Target, a 3-ketoacyl-ACP reductase from an unclassified Mycobacterium (possibly one domain of it): MARTLANELGPSSIRVNTVHPGPVATPMILNEGTIRRLRPDLENPTAADAAEVLRARNLLPVPWVEPVDVANVAVFLASEEARYITGTQLVVDAGLTQKAT

Starting design, a 72-residue minibinder: GIEFRKSGPDGGYVEAYDRDTGRRLRVPFRFENGVLILYVRARHVRPENLELFRALVAHYAAQFIPILVHRN

Computed backbone of the complex, before any changes:
Amino acid sequence: MARTLANELGPSSIRVNTVHPGPVATPMILNEGTIRRLRPDLENPTAADAAEVLRARNLLPVPWVEPVDVANVAVFLASEEARYITGTQLVVDAGLTQKAT
Amino acid sequence: GIEFRKSGPDGGYVEAYDRDTGRRLRVPFRFENGVLILYVRARHVRPENLELFRALVAHYAAQFIPILVHRN
């Protein structure tokens, strides 16, 4: 979607970019259902137990990114410092999509 | 703290309001196919608005993939 809009709007000097987060520290990840799904081996899993699994999936030794980390990328993309950046999908996922397994 | 609202379900503006300072930021938006399209202008990311802009994006980024349409 961003690539299509960037092609359509670029001649008008309008930049279009997407920020793709990995797991973000929110109630959508930090809830009992997700915790149990990540640690079905444990009877009473905690958030820390689930975090261990998520951390192992990432290149960086963290289980998730924070909402502010995604927002900071958006600020940069909207700034004059990104004036020649358009049509890109910028992934913010602690290396999840790039980890060799 | 900062309060958030949308003026409509699929379009209009998204708003961040800082109760402590009385400052308010509104950014035009559309919601389509699981993405939140933010129509960002230079004024939205000026230094005086960065805290609210950052909070606004952080609030929605967990729910939607933000697409930033930047106009000068």

The site combines a target strand, Arg15 to Pro21, with a helical face running from Pro67 to Ala78. The binder's fifth strand pairs with the target strand, while its first helix lies against the helical face. Every structure here is computed, and every gain, loss or tie is an estimate rather than a measurement. Each step edits the current lead, initially the starting design, and only edits that improve on it carry forward.

Q: What happens with aspartate in place of the binder's Asn33 and valine in place of Leu50?

A: Predicted affinity rises. Loop residue 33 gives up a marginal contact with the target's Met1. On the helix, the smaller valine still meets the target's Val75, and the binder's Phe53 now reaches Ala78, perhaps because the helix settles more closely. Neither edit can be credited alone, and both enter the current lead.

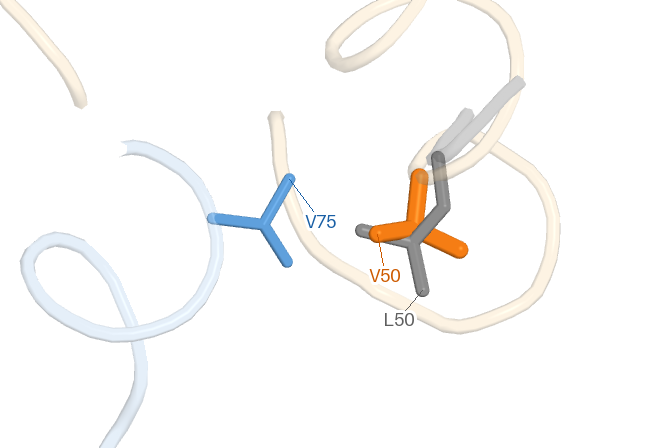
Valine in place of Leu50 beside Val75, with the old side chain gray, the new one orange and target residues blue. Here and below, any dashes link polar atoms that lie close in one sampled model; the text counts only contacts that most of the models share.

Q: What does arginine in place of His70, on the binder's pairing strand, do?

A: It raises predicted affinity and is carried forward. Like histidine, arginine packs against the target's Arg15 and Ala78 and hydrogen-bonds to both backbones. It loses a side-chain hydrogen bond to Arg15 but adds a salt bridge with Glu80, which plausibly outweighs having like charges close together. The binder's Pro66 also picks up the target's Val70.

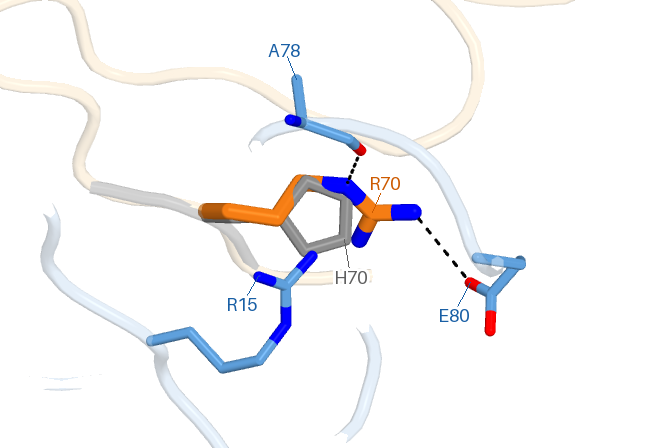
Arginine in place of His70, with the target's Arg15, Ala78 and Glu80.

Q: How does methionine in place of Arg70 compare?

A: Predicted affinity is about the same, so the current lead stays. Methionine exchanges arginine's contacts for the target's Leu9 and Ile14. The binder shifts, losing the backbone bond from its Pro66 to Val19, while its Phe64 finds Gly22 and Pro23. New nonpolar packing seems to offset the lost polar bonds.

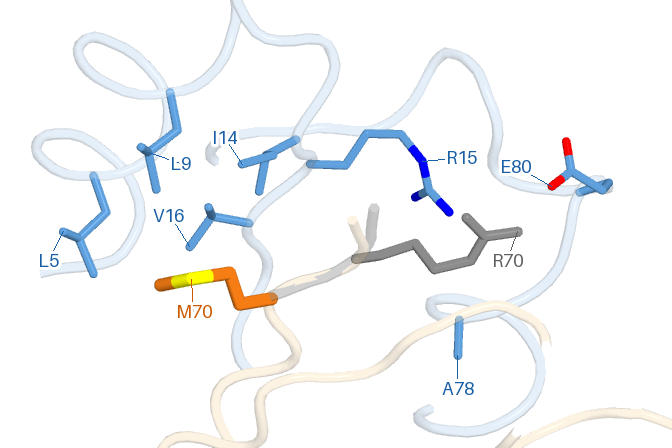
Methionine in place of Arg70, with target residues including Leu9, Ile14, Arg15 and Glu80.

Q: What about isoleucine in place of Pro66, on the same strand?

A: Predicted affinity holds roughly level. Proline lay against the target's Val19 and Val70, whereas isoleucine meets Met1 and Thr18. The binder's Ile65 takes over the backbone bond to Val19, suggesting that the strand slides and finds a comparable pairing.

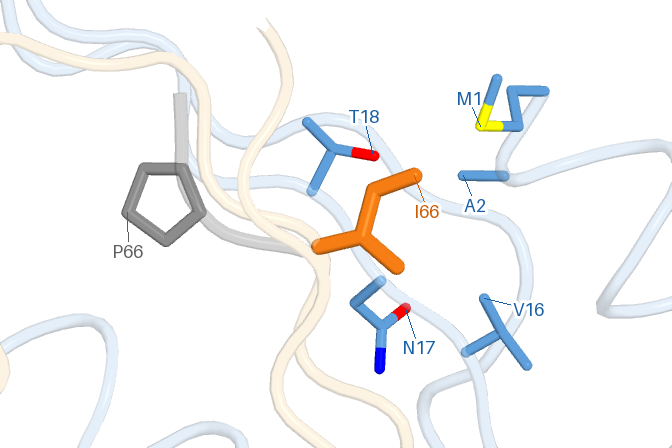
Isoleucine in place of Pro66 near the target's Met1 and Thr18, with the old binder laid onto the new pose.

Q: What follows from valine in place of Ala58, with tyrosine in place of Arg70?

A: Predicted affinity falls sharply. On the helix, valine keeps alanine's contact with the target's Pro67 and adds Val68. Tyrosine leaves Arg15, Ala78 and Glu80 for Leu9 and Ile14, and the binder's Val69 loses Val16. Methionine made a similar exchange at little cost, which casts suspicion on position 58, though this step cannot separate the edits.

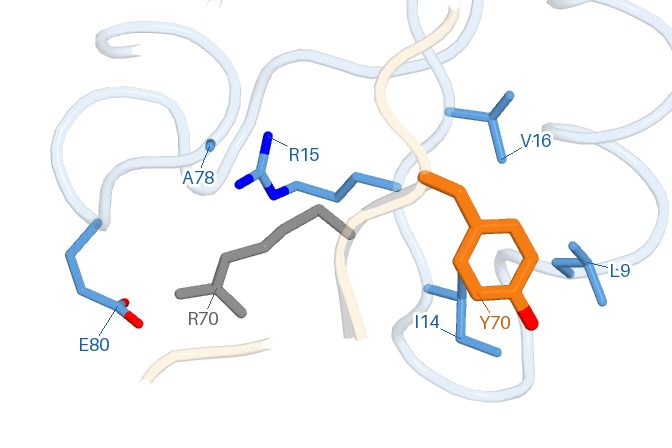
Tyrosine in place of Arg70, with target residues including Leu9, Ile14, Arg15 and Glu80.

Q: And tyrosine in place of Ala58, on its own?

A: The fall in predicted affinity is large. Tyrosine also reaches beyond the target's Pro67 to Val68, while the binder's Pro66 loses Val70. The likely explanation is that this spot has room for little more than a methyl group, so extra bulk disturbs neighboring packing.

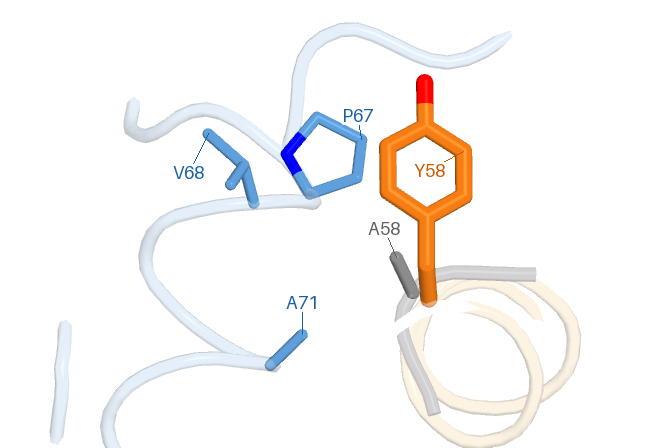
Tyrosine in place of Ala58, with the target's Pro67, Val68 and Ala71.

Q: Suppose the binder has alanine in place of Val57 and phenylalanine in place of Ala62?

A: Predicted affinity falls. Valine covered the target's Ala71 and Ala74, but alanine reaches only Ala71. In the loop, position 62 goes from grazing Val24 and Thr26 to grazing Pro21 and Val24. Thinner helix packing may be the cost, although either edit could be responsible.

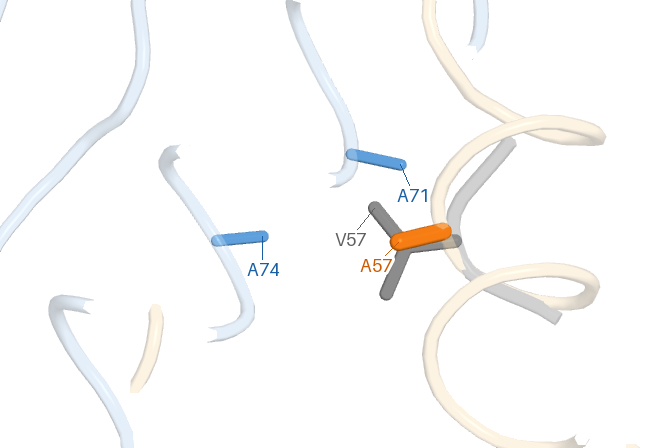
Alanine in place of Val57, with the target's Ala71 and Ala74.

Q: What is the effect of histidine in place of Arg54, on the binder's helix?

A: There is little change in predicted affinity. Histidine preserves the packing on the target's Ala71 and Val75 and the hydrogen bond to Asn72, and adds a bond to Val68's backbone. These may compensate for a shift that breaks the bond between the binder's Pro66 and Val19. Arginine itself appears replaceable here.

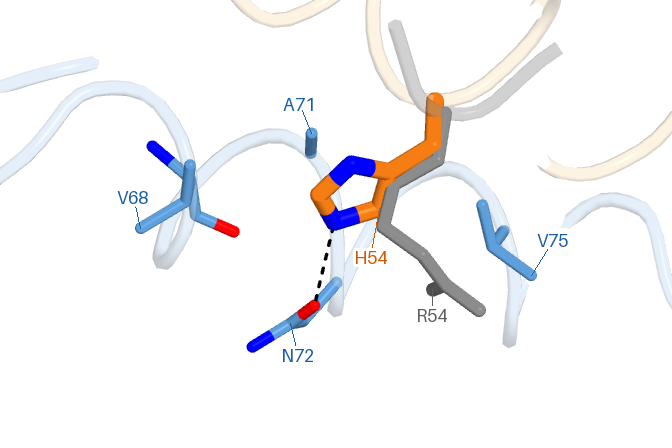
Histidine in place of Arg54, with the target's Val68, Ala71, Asn72 and Val75.

Q: How does the pairing strand respond to phenylalanine in place of Ile67?

A: Predicted affinity falls. The ring retains isoleucine's contacts with the target's Met1, Ala2 and Thr18 and adds Leu5 and Val16. The contacts alone do not explain the loss; a rigid ring may simply fit less comfortably than a compact, branched side chain.

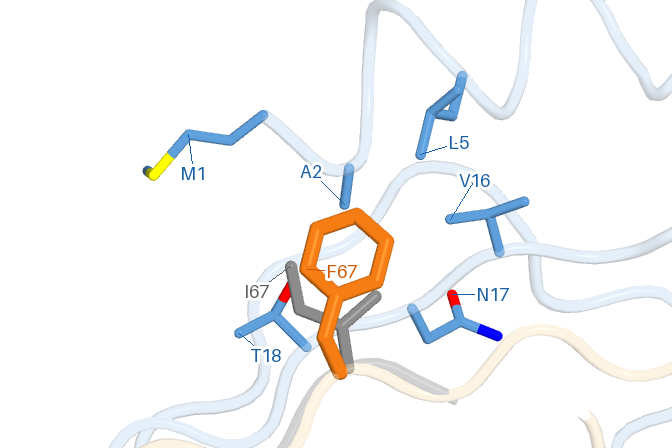
Phenylalanine in place of Ile67, with target residues including Met1, Ala2, Leu5, Val16 and Thr18.

Q: Where does valine in place of Arg70 leave the design?

A: Predicted affinity is essentially unchanged. Valine touches only the target's Val16, giving up Arg15, Ala78 and Glu80, and the backbone bond to Val19 also goes. New contacts from the binder's Ala62, Phe64 and Pro66, to Pro67, Ile29 and His20 respectively, may make up the difference.

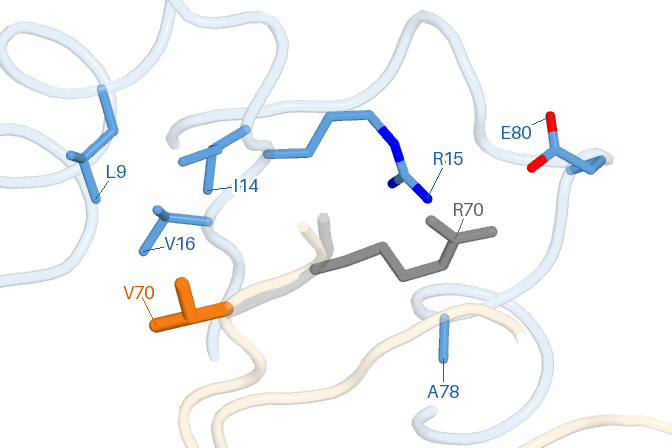
Valine in place of Arg70, with target residues including Arg15, Val16, Ala78 and Glu80.

Q: What comes of lysine in place of Glu32, with tryptophan in place of Arg70?

A: Predicted affinity stays about level. Lysine, on the binder's third strand, rests against the target's Met1, which glutamate only brushed. Tryptophan trades arginine's polar bonds for the nonpolar Leu5, Leu9 and Ile14 as the binder shifts. Position 70 seems able to accommodate bulk, though the edits' separate effects are unknown.

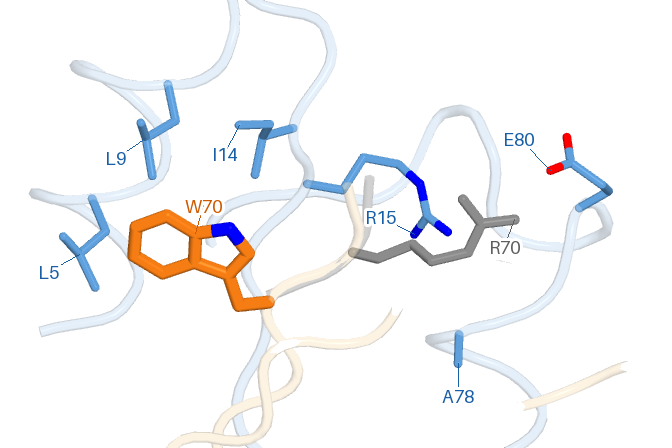
Tryptophan in place of Arg70, with target residues including Leu5, Leu9, Ile14 and Glu80.

Q: What if there is serine in place of Arg54 and leucine in place of Ile65?

A: Predicted affinity falls steeply, and the binder cannot be placed reliably. Serine may be too short to span the target's Ala71, Asn72 and Val75 as arginine did. Leucine changes the branching of a strand residue that lay against His20. Without a dependable structure, neither explanation can be checked.

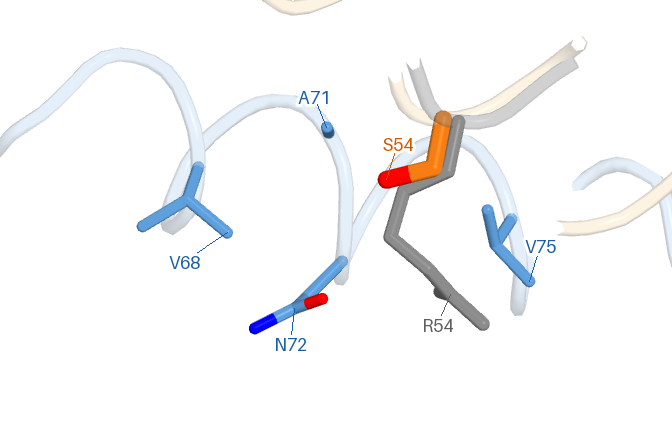
Serine in place of Arg54, with the target's Val68, Ala71, Asn72 and Val75.

Q: How does methionine in place of Arg54 fare?

A: Predicted affinity falls a long way. Methionine touches the target's Ala71, Asn72 and Val75 but makes no hydrogen bond to Asn72, and the binder shifts and loses its bond to Val19. Histidine tolerated a similar loss while still bonding to Asn72, so polar bonding at position 54 probably matters.

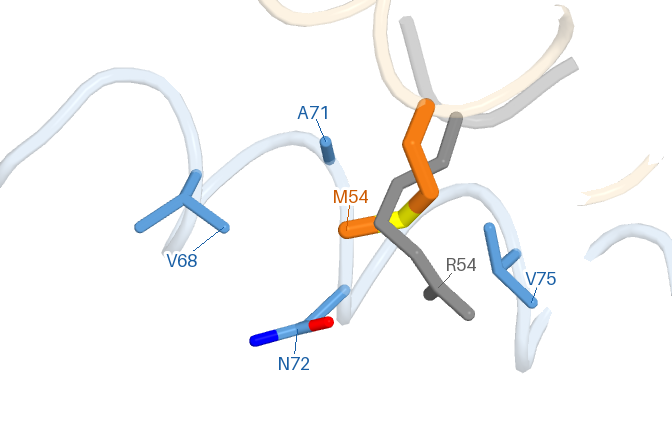
Methionine in place of Arg54, with the target's Val68, Ala71, Asn72 and Val75.

Q: What happens next door, with asparagine in place of Phe53?

A: Predicted affinity falls heavily. Phenylalanine covered the target's Val75 and Ala78, while the small, polar asparagine hardly reaches Val75. The binder moves, and its Arg54, Ile65 and Pro66 all lose contacts. The ring appears to anchor the helix on this nonpolar patch.

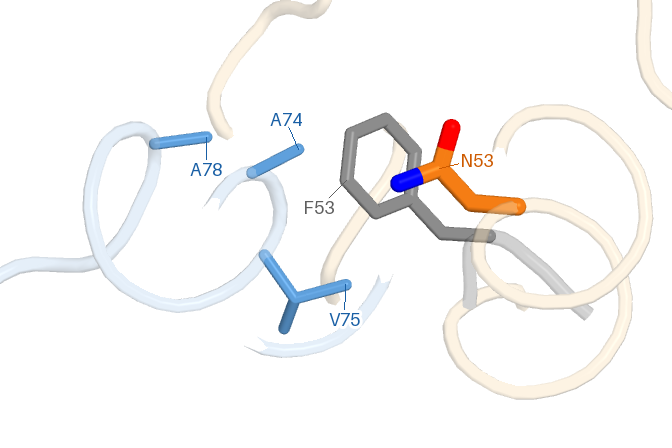
Asparagine in place of Phe53, with the target's Ala74, Val75 and Ala78.

Q: What does aspartate in place of Val69 do?

A: It brings a large fall in predicted affinity. Valine sat against the target's Val16, but the binder now adopts a different pose, with aspartate just brushing Arg37. A charged residue that forms strands poorly is probably ill suited to this nonpolar contact.

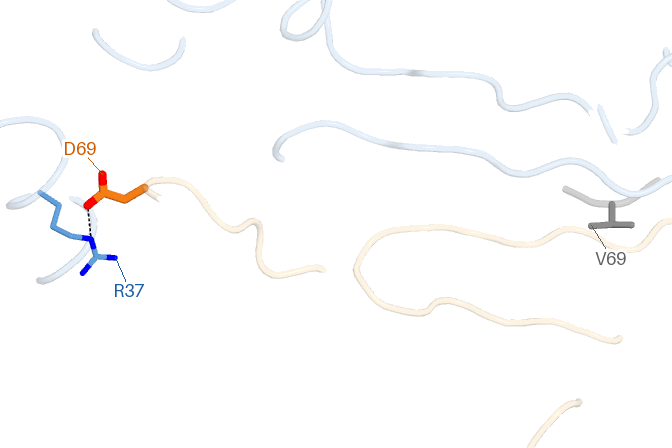
Aspartate in place of Val69 near the target's Arg37, with the old binder laid onto the new pose.

Q: What about leucine in place of Ile67, together with glutamate in place of Arg70?

A: Predicted affinity falls markedly. The binder docks differently, and neither new residue holds a steady contact. Leucine lacks the branching near the backbone that suits isoleucine to a strand, and glutamate could be repelled by the target's Glu80, formerly arginine's partner. Either or both may contribute.

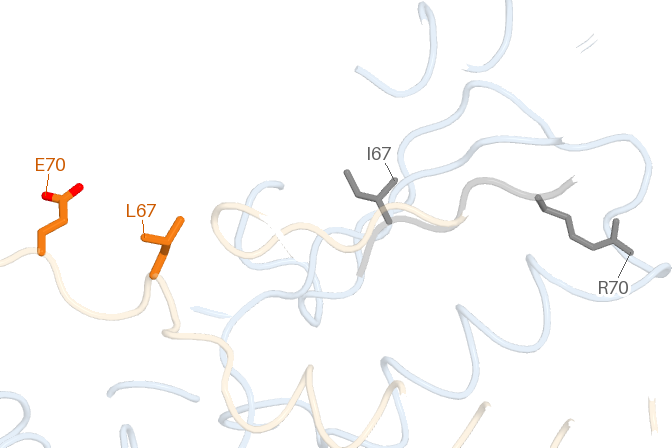
Glutamate in place of Arg70 and leucine in place of Ile67, with the old binder laid onto the new pose and no target residue close enough to draw.

Q: And lysine in place of Ile65, with asparagine in place of Ile67?

A: Predicted affinity falls far below the current lead's. The isoleucines met the target's His20 and its Met1, Ala2 and Thr18, respectively. Their polar replacements find no stable partners in a changed pose. Losing nonpolar, strand-favoring side chains probably undermines the pairing, though the blame cannot be divided.

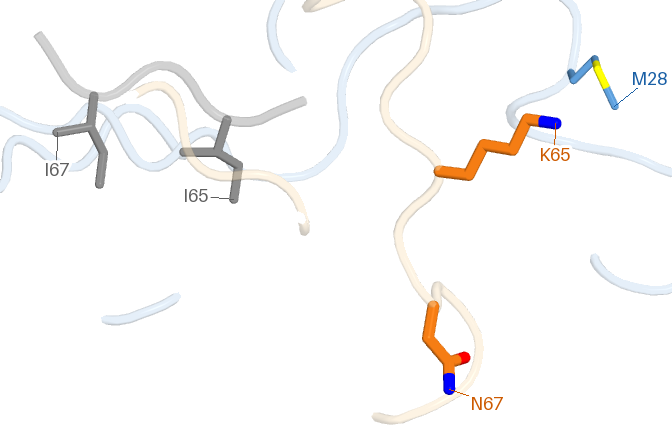
Lysine in place of Ile65 and asparagine in place of Ile67 near the target's Met28, with the old binder laid onto the new pose.

Q: What results from arginine in place of Phe53 and proline in place of Arg70?

A: Predicted affinity falls severely, and no trustworthy pose emerges. Arginine puts a charge where phenylalanine covered the target's Val75 and Ala78. Proline has no backbone NH and could disrupt the pairing with Arg15. Both are plausible causes, and neither is isolated.

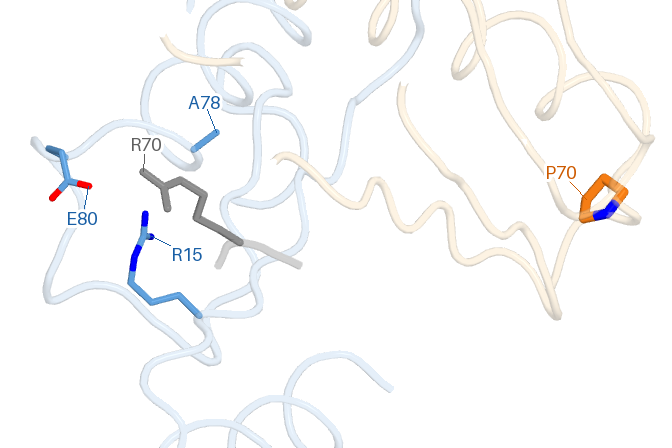
Proline in place of Arg70 near the target's Arg15, Ala78 and Glu80, with the variant laid onto the earlier design's pose.

The best design overall comes from the second step and carries Asp33, Val50 and Arg70. Its modelled interface is confident, and its predicted affinity is far above the starting design's.

Final design: GIEFRKSGPDGGYVEAYDRDTGRRLRVPFRFEDGVLILYVRARHVRPENVELFRALVAHYAAQFIPILVRRN

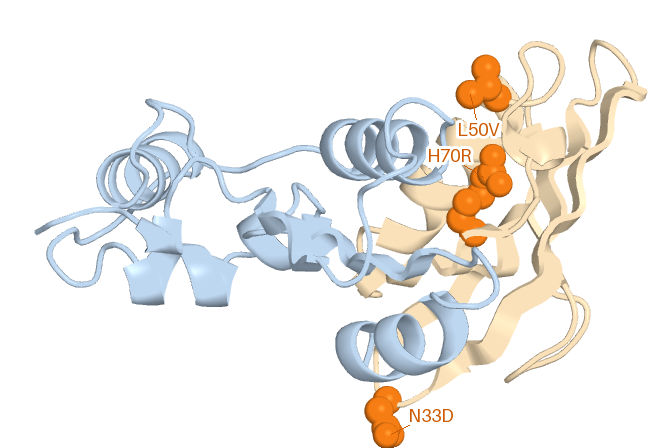
The whole final complex, with the target pale blue, the binder pale orange and side chains that differ from the start as orange spheres.

For this target, the predictions favor a paired strand supported by a closely fitting helix. On the binder's strand, Pro66, Leu68 and Arg70 bond to the backbones of the target's Val19, Asn17 and Arg15, while compact, branched, nonpolar side chains suit positions 65, 67 and 69. Position 70 is more flexible: arginine improves on histidine and reaches the target's Glu80, but methionine and valine do about as well.

On the binder's helix, the predictions favor phenylalanine at 53 over the target's Val75 and Ala78, arginine or histidine at 54 to hydrogen-bond with Asn72, and a small residue at 58 against Pro67. Valines at 50 and 57 fit, though neither position is tested alone. The predictions argue against bulk at 58, an aromatic ring at 67, polar replacements at 53 or 69, and losing the hydrogen bond at 54. Glutamate or proline at 70 and polar residues at 65 and 67 are also suspect, but only on the evidence of paired edits.